The target is tRNA threonylcarbamoyladenosine biosynthesis protein TsaE, from Alphaproteobacteria.

Target sequence: MTIRHGAGPGSRLCRAPETGGTGAPAPVVRLASEAETEAFAQRLAPVMAAGGMVLLDGDLGAGKTAFSRALIRALAGAAIEVPSPTFTLVQLYDLPDLPVVHADLYRIEDPDEIDELGLWEAAEDGLALIEWPDRAGGRLDPGALRLSITIAPDGARLVTLHPSGDWTARLGHLTSGNPAAPGSPPRTCS

Starting minibinder, 66 residues: PLSPREAFRLARREAFRLAQSGDPERARREFAALRARFRRLLPPEFLDHLTPSFYFWLKREQRRQR

This is the structural model for those sequences.
Amino acid sequence: MTIRHGAGPGSRLCRAPETGGTGAPAPVVRLASEAETEAFAQRLAPVMAAGGMVLLDGDLGAGKTAFSRALIRALAGAAIEVPSPTFTLVQLYDLPDLPVVHADLYRIEDPDEIDELGLWEAAEDGLALIEWPDRAGGRLDPGALRLSITIAPDGARLVTLHPSGDWTARLGHLTSGNPAAPGSPPRTCS
Amino acid sequence: PLSPREAFRLARREAFRLAQSGDPERARREFAALRARFRRLLPPEFLDHLTPSFYFWLKREQRRQR
Repeated sequence: MTIRHGAGPGSRLCRAPETGGTGAPAPVVRLASEAETEAFAQRLAPVMAAGGMVLLDGDLGAGKTAFSRALIRALAGAAIEVPSPTFTLVQLYDLPDLPVVHADLYRIEDPDEIDELGLWEAAEDGLALIEWPDRAGGRLDPGALRLSITIAPDGARLVTLHPSGDWTARLGHLTSGNPAAPGSPPRTCS
Repeated sequence: PLSPREAFRLARREAFRLAQSGDPERARREFAALRARFRRLLPPEFLDHLTPSFYFWLKREQRRQR
């Protein structure tokens, strides 16, 4: 087998690079209510407490900020205020034993501004939780956990988890009991 | 002339740099001067954000030095 370092589209060799993942399909969590979102955030909080960078994808109105609020409250162990960081780009939470930076990059004008927000510093010994990560122009951790939030036809939120690096192992027990996950492994492209 | 957004970006960047300098007493003095300099340039909501942000990063830096 030959590994190609192709730079452009149209490469004839389609090999997905090996990642920290097993090649299993990305787990999907269905959240039908605010209470289910809060319950899932409670399950995620111990995993997130080890820190790192978490990216929240989704269209406007998909529930990224509501999810972020639920998670920050779960990490805090209290119903603290979690204002939207839309205008300041960041809000900062000095939680017990876990510094948390919550960023919303929707209004960013210059990607160089990303380097000024302290997101990498936060992820080094705490948690950086980032909405609208594509606005960062490649300045974020490629090993981050990505959560994609979409709206099902019935209005429920579907959260797809895309782990990289050590996130795959950190999330493994959370996703093994997920009723939305397929019962048998699909074929994978590797 | 700087827009309020540009002024906030500069003030935040400098506050972040001061907080990470490793000398917390000097950082506090210089941050007080920074806040005074920007008091008339920033809307109150940005100024109100700047102070907790500085102390967040200062506290993180002090923890890392231990």

All structures and outcomes here are computed rather than measured, with each effect drawn from a comparison of predicted interfaces.

## Variant 1: His49Gln

His49, on the binder's third helix, rests against target Thr88 and is changed to glutamine. The variant ranks far lower than the starting sequence, which stays as the working design. No reliable pose is predicted, so the new contacts are unknown. The flat histidine ring may fit against Thr88 in a way that a flexible amide cannot.

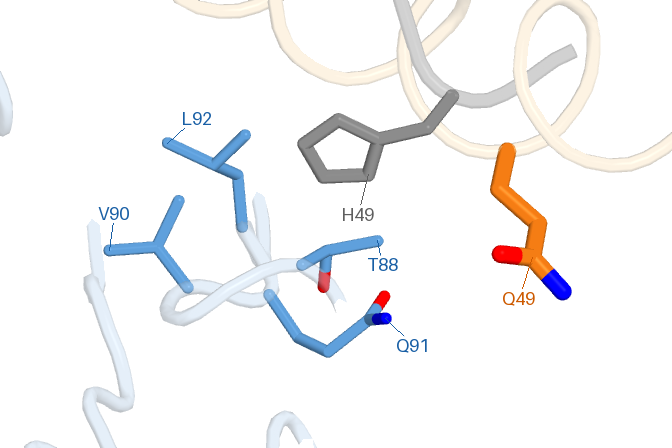
His49Gln overlaid on the working design's pose, with the old side chain in gray, the new one in orange, and target Thr88, Val90, Gln91 and Leu92 in blue. The close-ups each come from a single predicted structure, whose polar contacts are dashed; the discussion ignores those that don't recur across predictions.

## Variant 2: Arg5Trp

Tryptophan replaces Arg5, a first-helix residue that lies against target Glu109 and forms a salt bridge with it. This ranks far lower, and the binder's placement becomes uncertain. A likely reason is that a bulky, neutral ring cannot supply the charge that pairs with the glutamate.

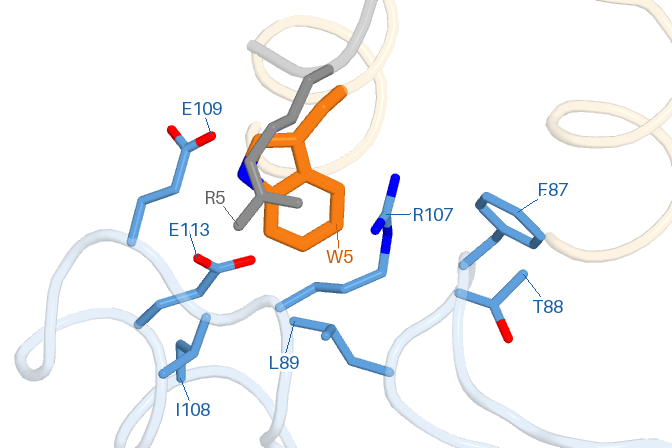
Arg5Trp laid onto the working design's pose, near target Phe87, Arg107, Glu109 and Glu113.

## Variant 3: Phe56Ala/Lys59Arg

Two third-helix residues change together. Phe56 sits on a patch formed by target Leu92, Tyr93, Asp94, Pro99 and Val101, while Lys59 touches Asp94 and makes a salt bridge to it. The pair ranks far below the working design and yields no dependable complex. Arginine keeps the positive charge whereas alanine removes the whole ring, so position 56 is the likelier cause, though this variant cannot separate the two.

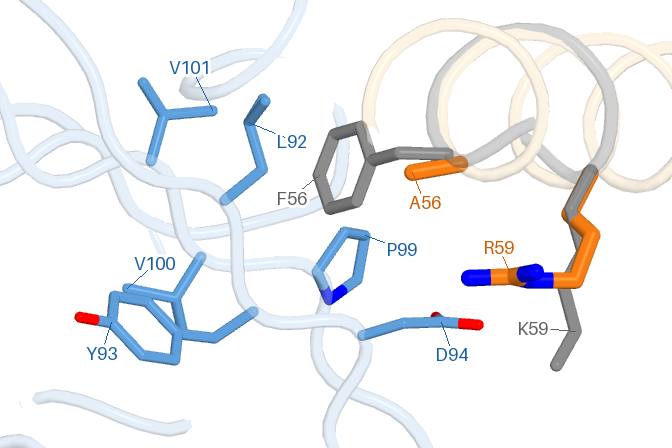
Phe56Ala/Lys59Arg superimposed on the working design's pose, with target Leu92, Tyr93, Asp94, Pro99 and Val101.

## Variant 4: Phe56Val

Binder Phe56 now changes alone, trading its ring on the target's Leu92, Pro99 and Val101 patch for valine. Again the ranking is far lower, with no settled pose. Being nonpolar is apparently not enough here: the short, branched valine probably lacks the reach and area to cover the patch.

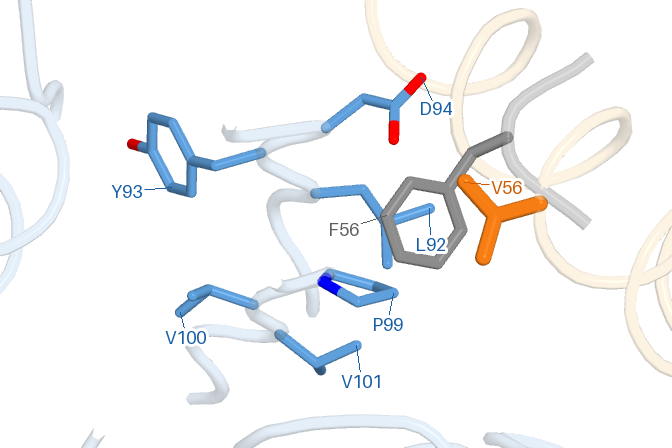
Phe56Val beside target Leu92, Tyr93, Asp94, Pro99, Val100 and Val101.

## Variant 5: Arg5Glu/Arg60Ile

Binder Arg5 pairs with target Glu109. Arg60, on the third helix, leans on target Glu121, hydrogen-bonds to its backbone, and forms salt bridges with Glu124 and Asp125. With both arginines replaced, the design ranks far lower and cannot be placed with confidence. Glutamate at position 5 would be expected to repel Glu109, and isoleucine cannot make the polar contacts of Arg60, but this variant alone does not apportion the loss.

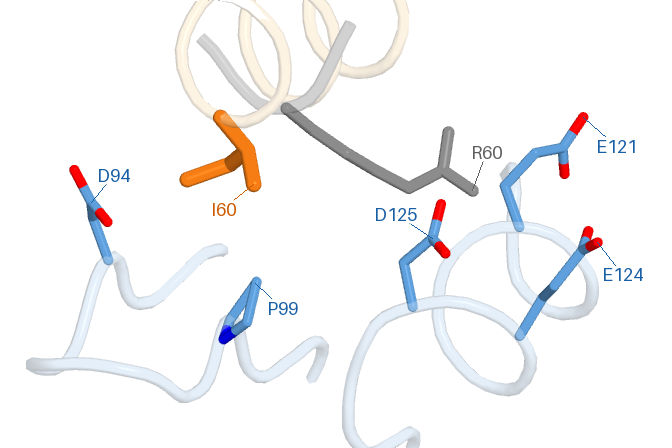
The Arg60Ile change, with target Asp94, Pro99, Glu121, Glu124 and Asp125.

## Variant 6: Lys59Tyr

Tyrosine takes the place of binder Lys59, the salt-bridge partner of target Asp94. The result ranks far lower than the working design. There is no trustworthy pose to inspect, but losing the charge pair is a plausible cause, perhaps along with the difficulty of fitting a rigid ring there.

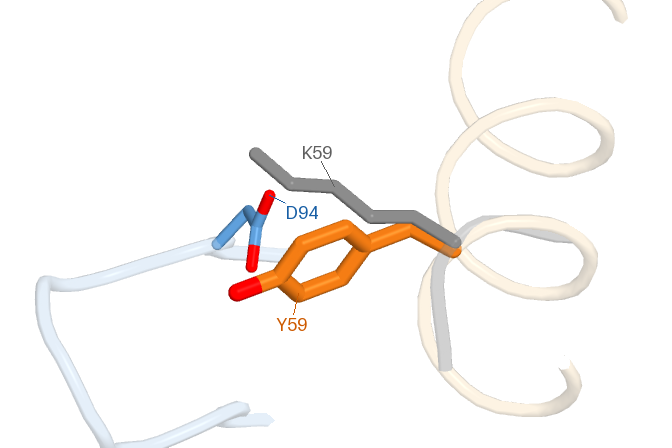
Lys59Tyr placed on the working design's pose, next to target Asp94.

## Variant 7: Ala15Asn

Ala15, on the binder's first helix, has no consistent contact with the target. Changing it to asparagine ranks far lower and leaves the pose unresolved. The contacts do not explain this. Asparagine is larger and less suited to a helix than alanine, so it may disturb the binder's own fold.

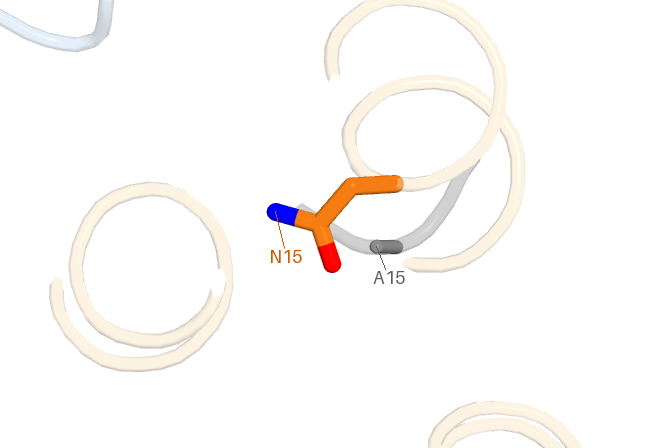
Ala15Asn, with no target residue near enough to show.

## Variant 8: Arg5Ser

Binder Arg5, paired with target Glu109, becomes a small, polar serine. This variant also ranks far lower, without a convincing pose. Together with the tryptophan and glutamate results, it suggests that the position needs a long, positively charged side chain.

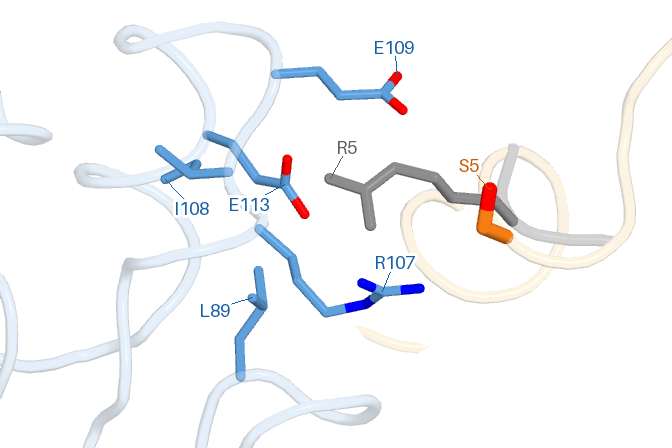
Arg5Ser overlaid on the working design's pose, near target Arg107, Ile108, Glu109 and Glu113.

## Variant 9: Arg9Thr

Arg9, on the first helix, forms salt bridges with target Asp110 and Glu116 and lies along Glu113 and Glu116. Threonine in its place ranks far lower. The prediction finds no firm arrangement for the complex, probably because a short, neutral side chain cannot bridge this acidic cluster.

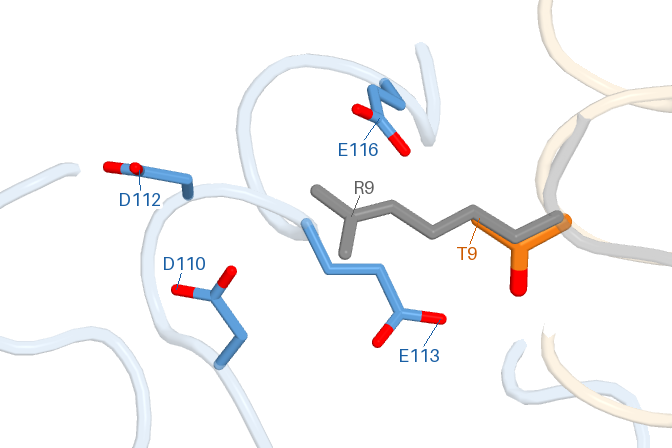
Arg9Thr laid onto the working design's pose, with target Asp110, Asp112, Glu113 and Glu116.

## Variant 10: Phe46Leu

Phe46, on the third helix, only grazes target Phe87 and is changed to leucine. The variant ranks far higher and becomes the working design. Leu46 settles against Phe87, and binder Arg9 adds close contact with target Asp110. The smaller, more adaptable leucine may fit beside the target's ring more easily and let the binder seat better.

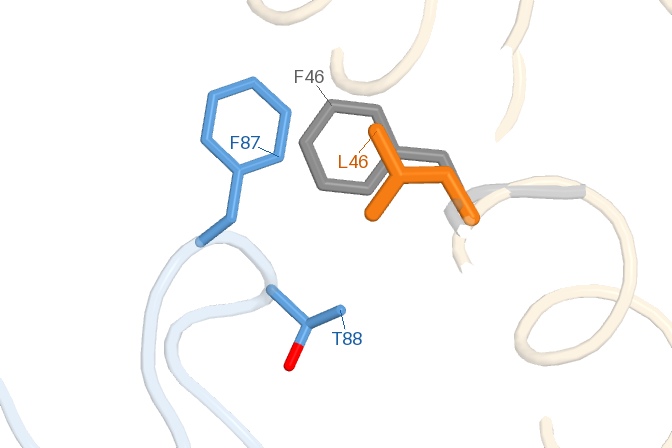
Phe46Leu beside target Phe87 and Thr88.

## Variant 11: Arg35Leu

Leucine replaces Arg35, a second-helix residue with no stable target contact. This ranks higher and is carried forward along with Leu46. Leu35 makes no stable contact either, and binder Leu46 loses its packing against target Phe87, so the contacts do not account for the gain. An effect on the binder's own helical packing is possible.

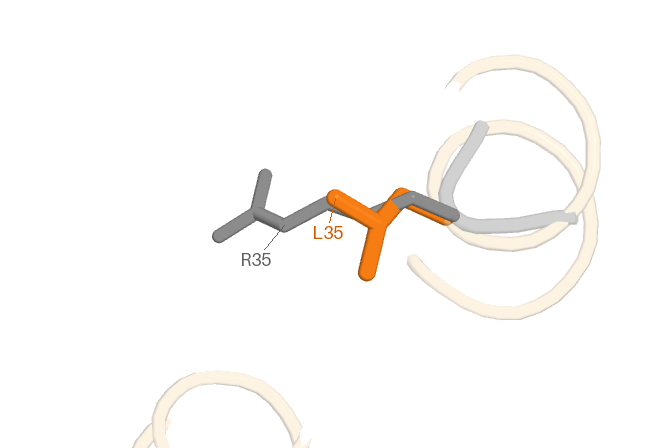
Arg35Leu, with no target residue close enough to be drawn.

## Variant 12: Phe8Met

Phe8, on the first helix, rests on target Thr88. With methionine there, the design ranks far lower, and the change is dropped. Met8 has no lasting contact with the target. Binder Arg9 loses its packing on target Asp110, and binder Arg12 loses its salt bridge to Glu113.

Some contacts are gained: binder Arg5 lies against target Glu109 and hydrogen-bonds to the Arg107 backbone, and Arg12 touches target Leu117. They evidently do not compensate. The rigid ring may help hold the first helix where its arginines meet their partners.

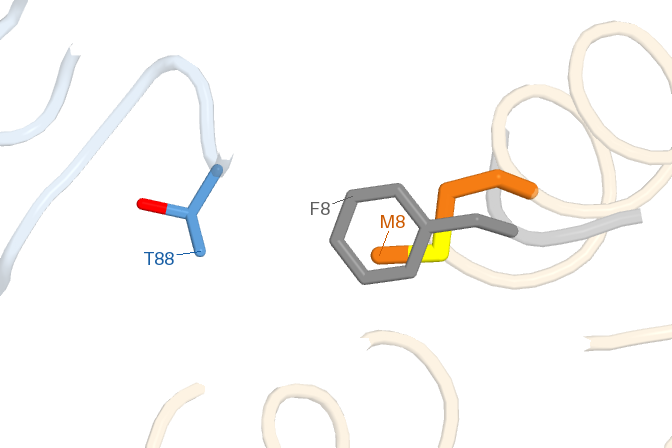
Phe8Met next to target Thr88.

## Variant 13: Arg60Leu

Binder Arg60 changes alone, to leucine. In the working design it touches target Glu121 and Asp125, hydrogen-bonds to the Glu121 backbone, and forms salt bridges with Glu124 and Asp125. The ranking is about level, and the working design keeps its arginine.

Leu60 lies against target Pro99 and Asp125, and binder Arg64 also reaches Asp125, so new packing may offset the lost polar contacts. This points to Arg5Glu as the likelier problem in variant 5, although leucine and isoleucine need not behave alike.

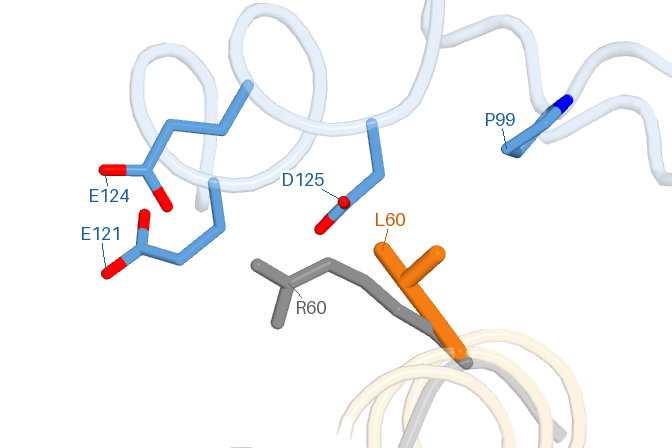
Arg60Leu with target Pro99, Glu121, Glu124 and Asp125.

## Variant 14: Arg13Leu

Arg13, on the first helix, both touches target Glu116 and forms a salt bridge with it. The leucine variant ranks lower and is not kept. Leu13 still touches Glu116 but cannot pair with its charge, which probably explains the decline. Elsewhere, binder His49 loses contact with target Val90, while binder Arg5 and Leu46 gain packing on target Glu109 and Phe87, respectively.

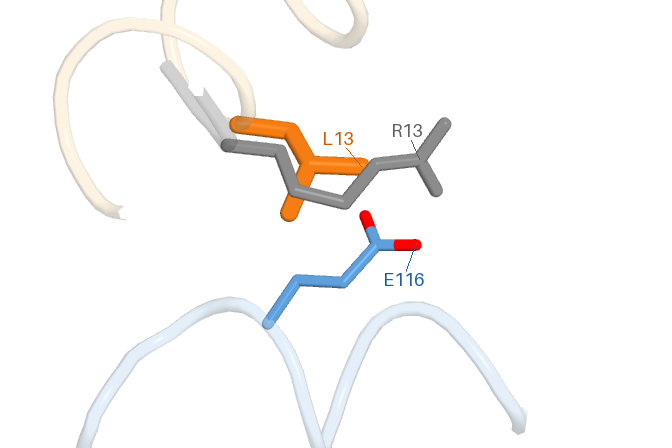
Arg13Leu beside target Glu116.

## Variant 15: Pro52Gln/Leu58Phe

Pro52 and Leu58 both lie in the binder's third helix, and neither holds a steady contact with the target. Changed together to glutamine and phenylalanine, they give a variant that ranks higher and becomes the working design.

Neither new residue makes a steady contact, but binder Phe8 and Leu46 now both meet target Phe87, and binder Arg12 packs against target Glu113. Removing a proline may make the helix more regular, and phenylalanine may improve packing within the binder. Neither change is tested alone, so the gain belongs to the pair.

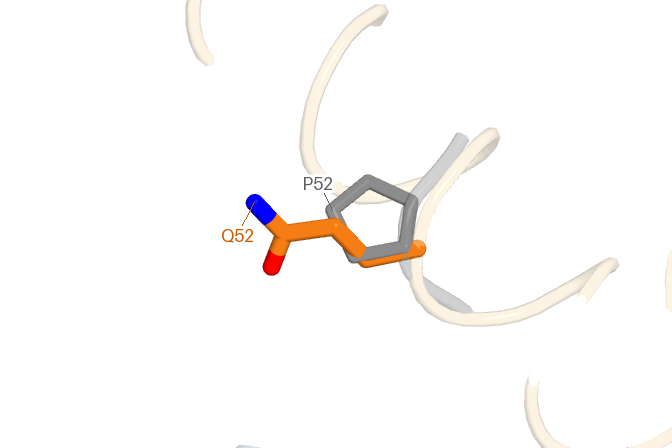
The Pro52Gln change, with no target residue within drawing range.

## The final design

The best design carries Arg35Leu/Phe46Leu/Pro52Gln/Leu58Phe. It ranks far higher than the start, and its interface is predicted with confidence.

Final sequence: PLSPREAFRLARREAFRLAQSGDPERARREFAALLARFRRLLPPELLDHLTQSFYFWFKREQRRQR

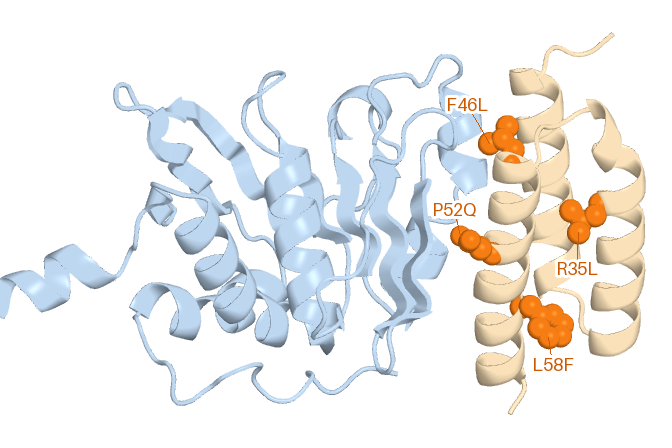
The whole final complex, with the target in pale blue, the binder in pale orange, and side chains that differ from the start as orange spheres.

## What this target wants from a binder

The predictions favor long, positive side chains facing the target's acidic Glu109, Asp110, Glu113 and Glu116. Binder Arg5, Arg9, Arg12 and Arg13 supply them from one face of the first helix. Losing arginine costs a great deal at positions 5 and 9 and less at 13, while position 12 is untested. On the third helix, Lys59 is favored over tyrosine opposite target Asp94. Not every salt bridge is needed, since leucine serves about as well as arginine at position 60.

The predictions also favor rings at the main packing sites: binder Phe8 and His49 around target Thr88, and binder Phe56 on the target's Leu92, Pro99 and Val101 patch. Binder Phe16 and Trp57 cover target Gly118 and Glu121, though neither is varied. Position 46 differs, with leucine preferred to phenylalanine beside target Phe87.

For predicted binding, the changes to avoid are neutralizing or reversing the first helix's interface charges, and replacing the rings at 8, 49 and 56 with smaller or more flexible groups. Positions without direct contact matter too: asparagine at 15 is strongly disfavored, while Leu35 and the Gln52/Phe58 pair are favored, possibly because they support the helices that carry the interface.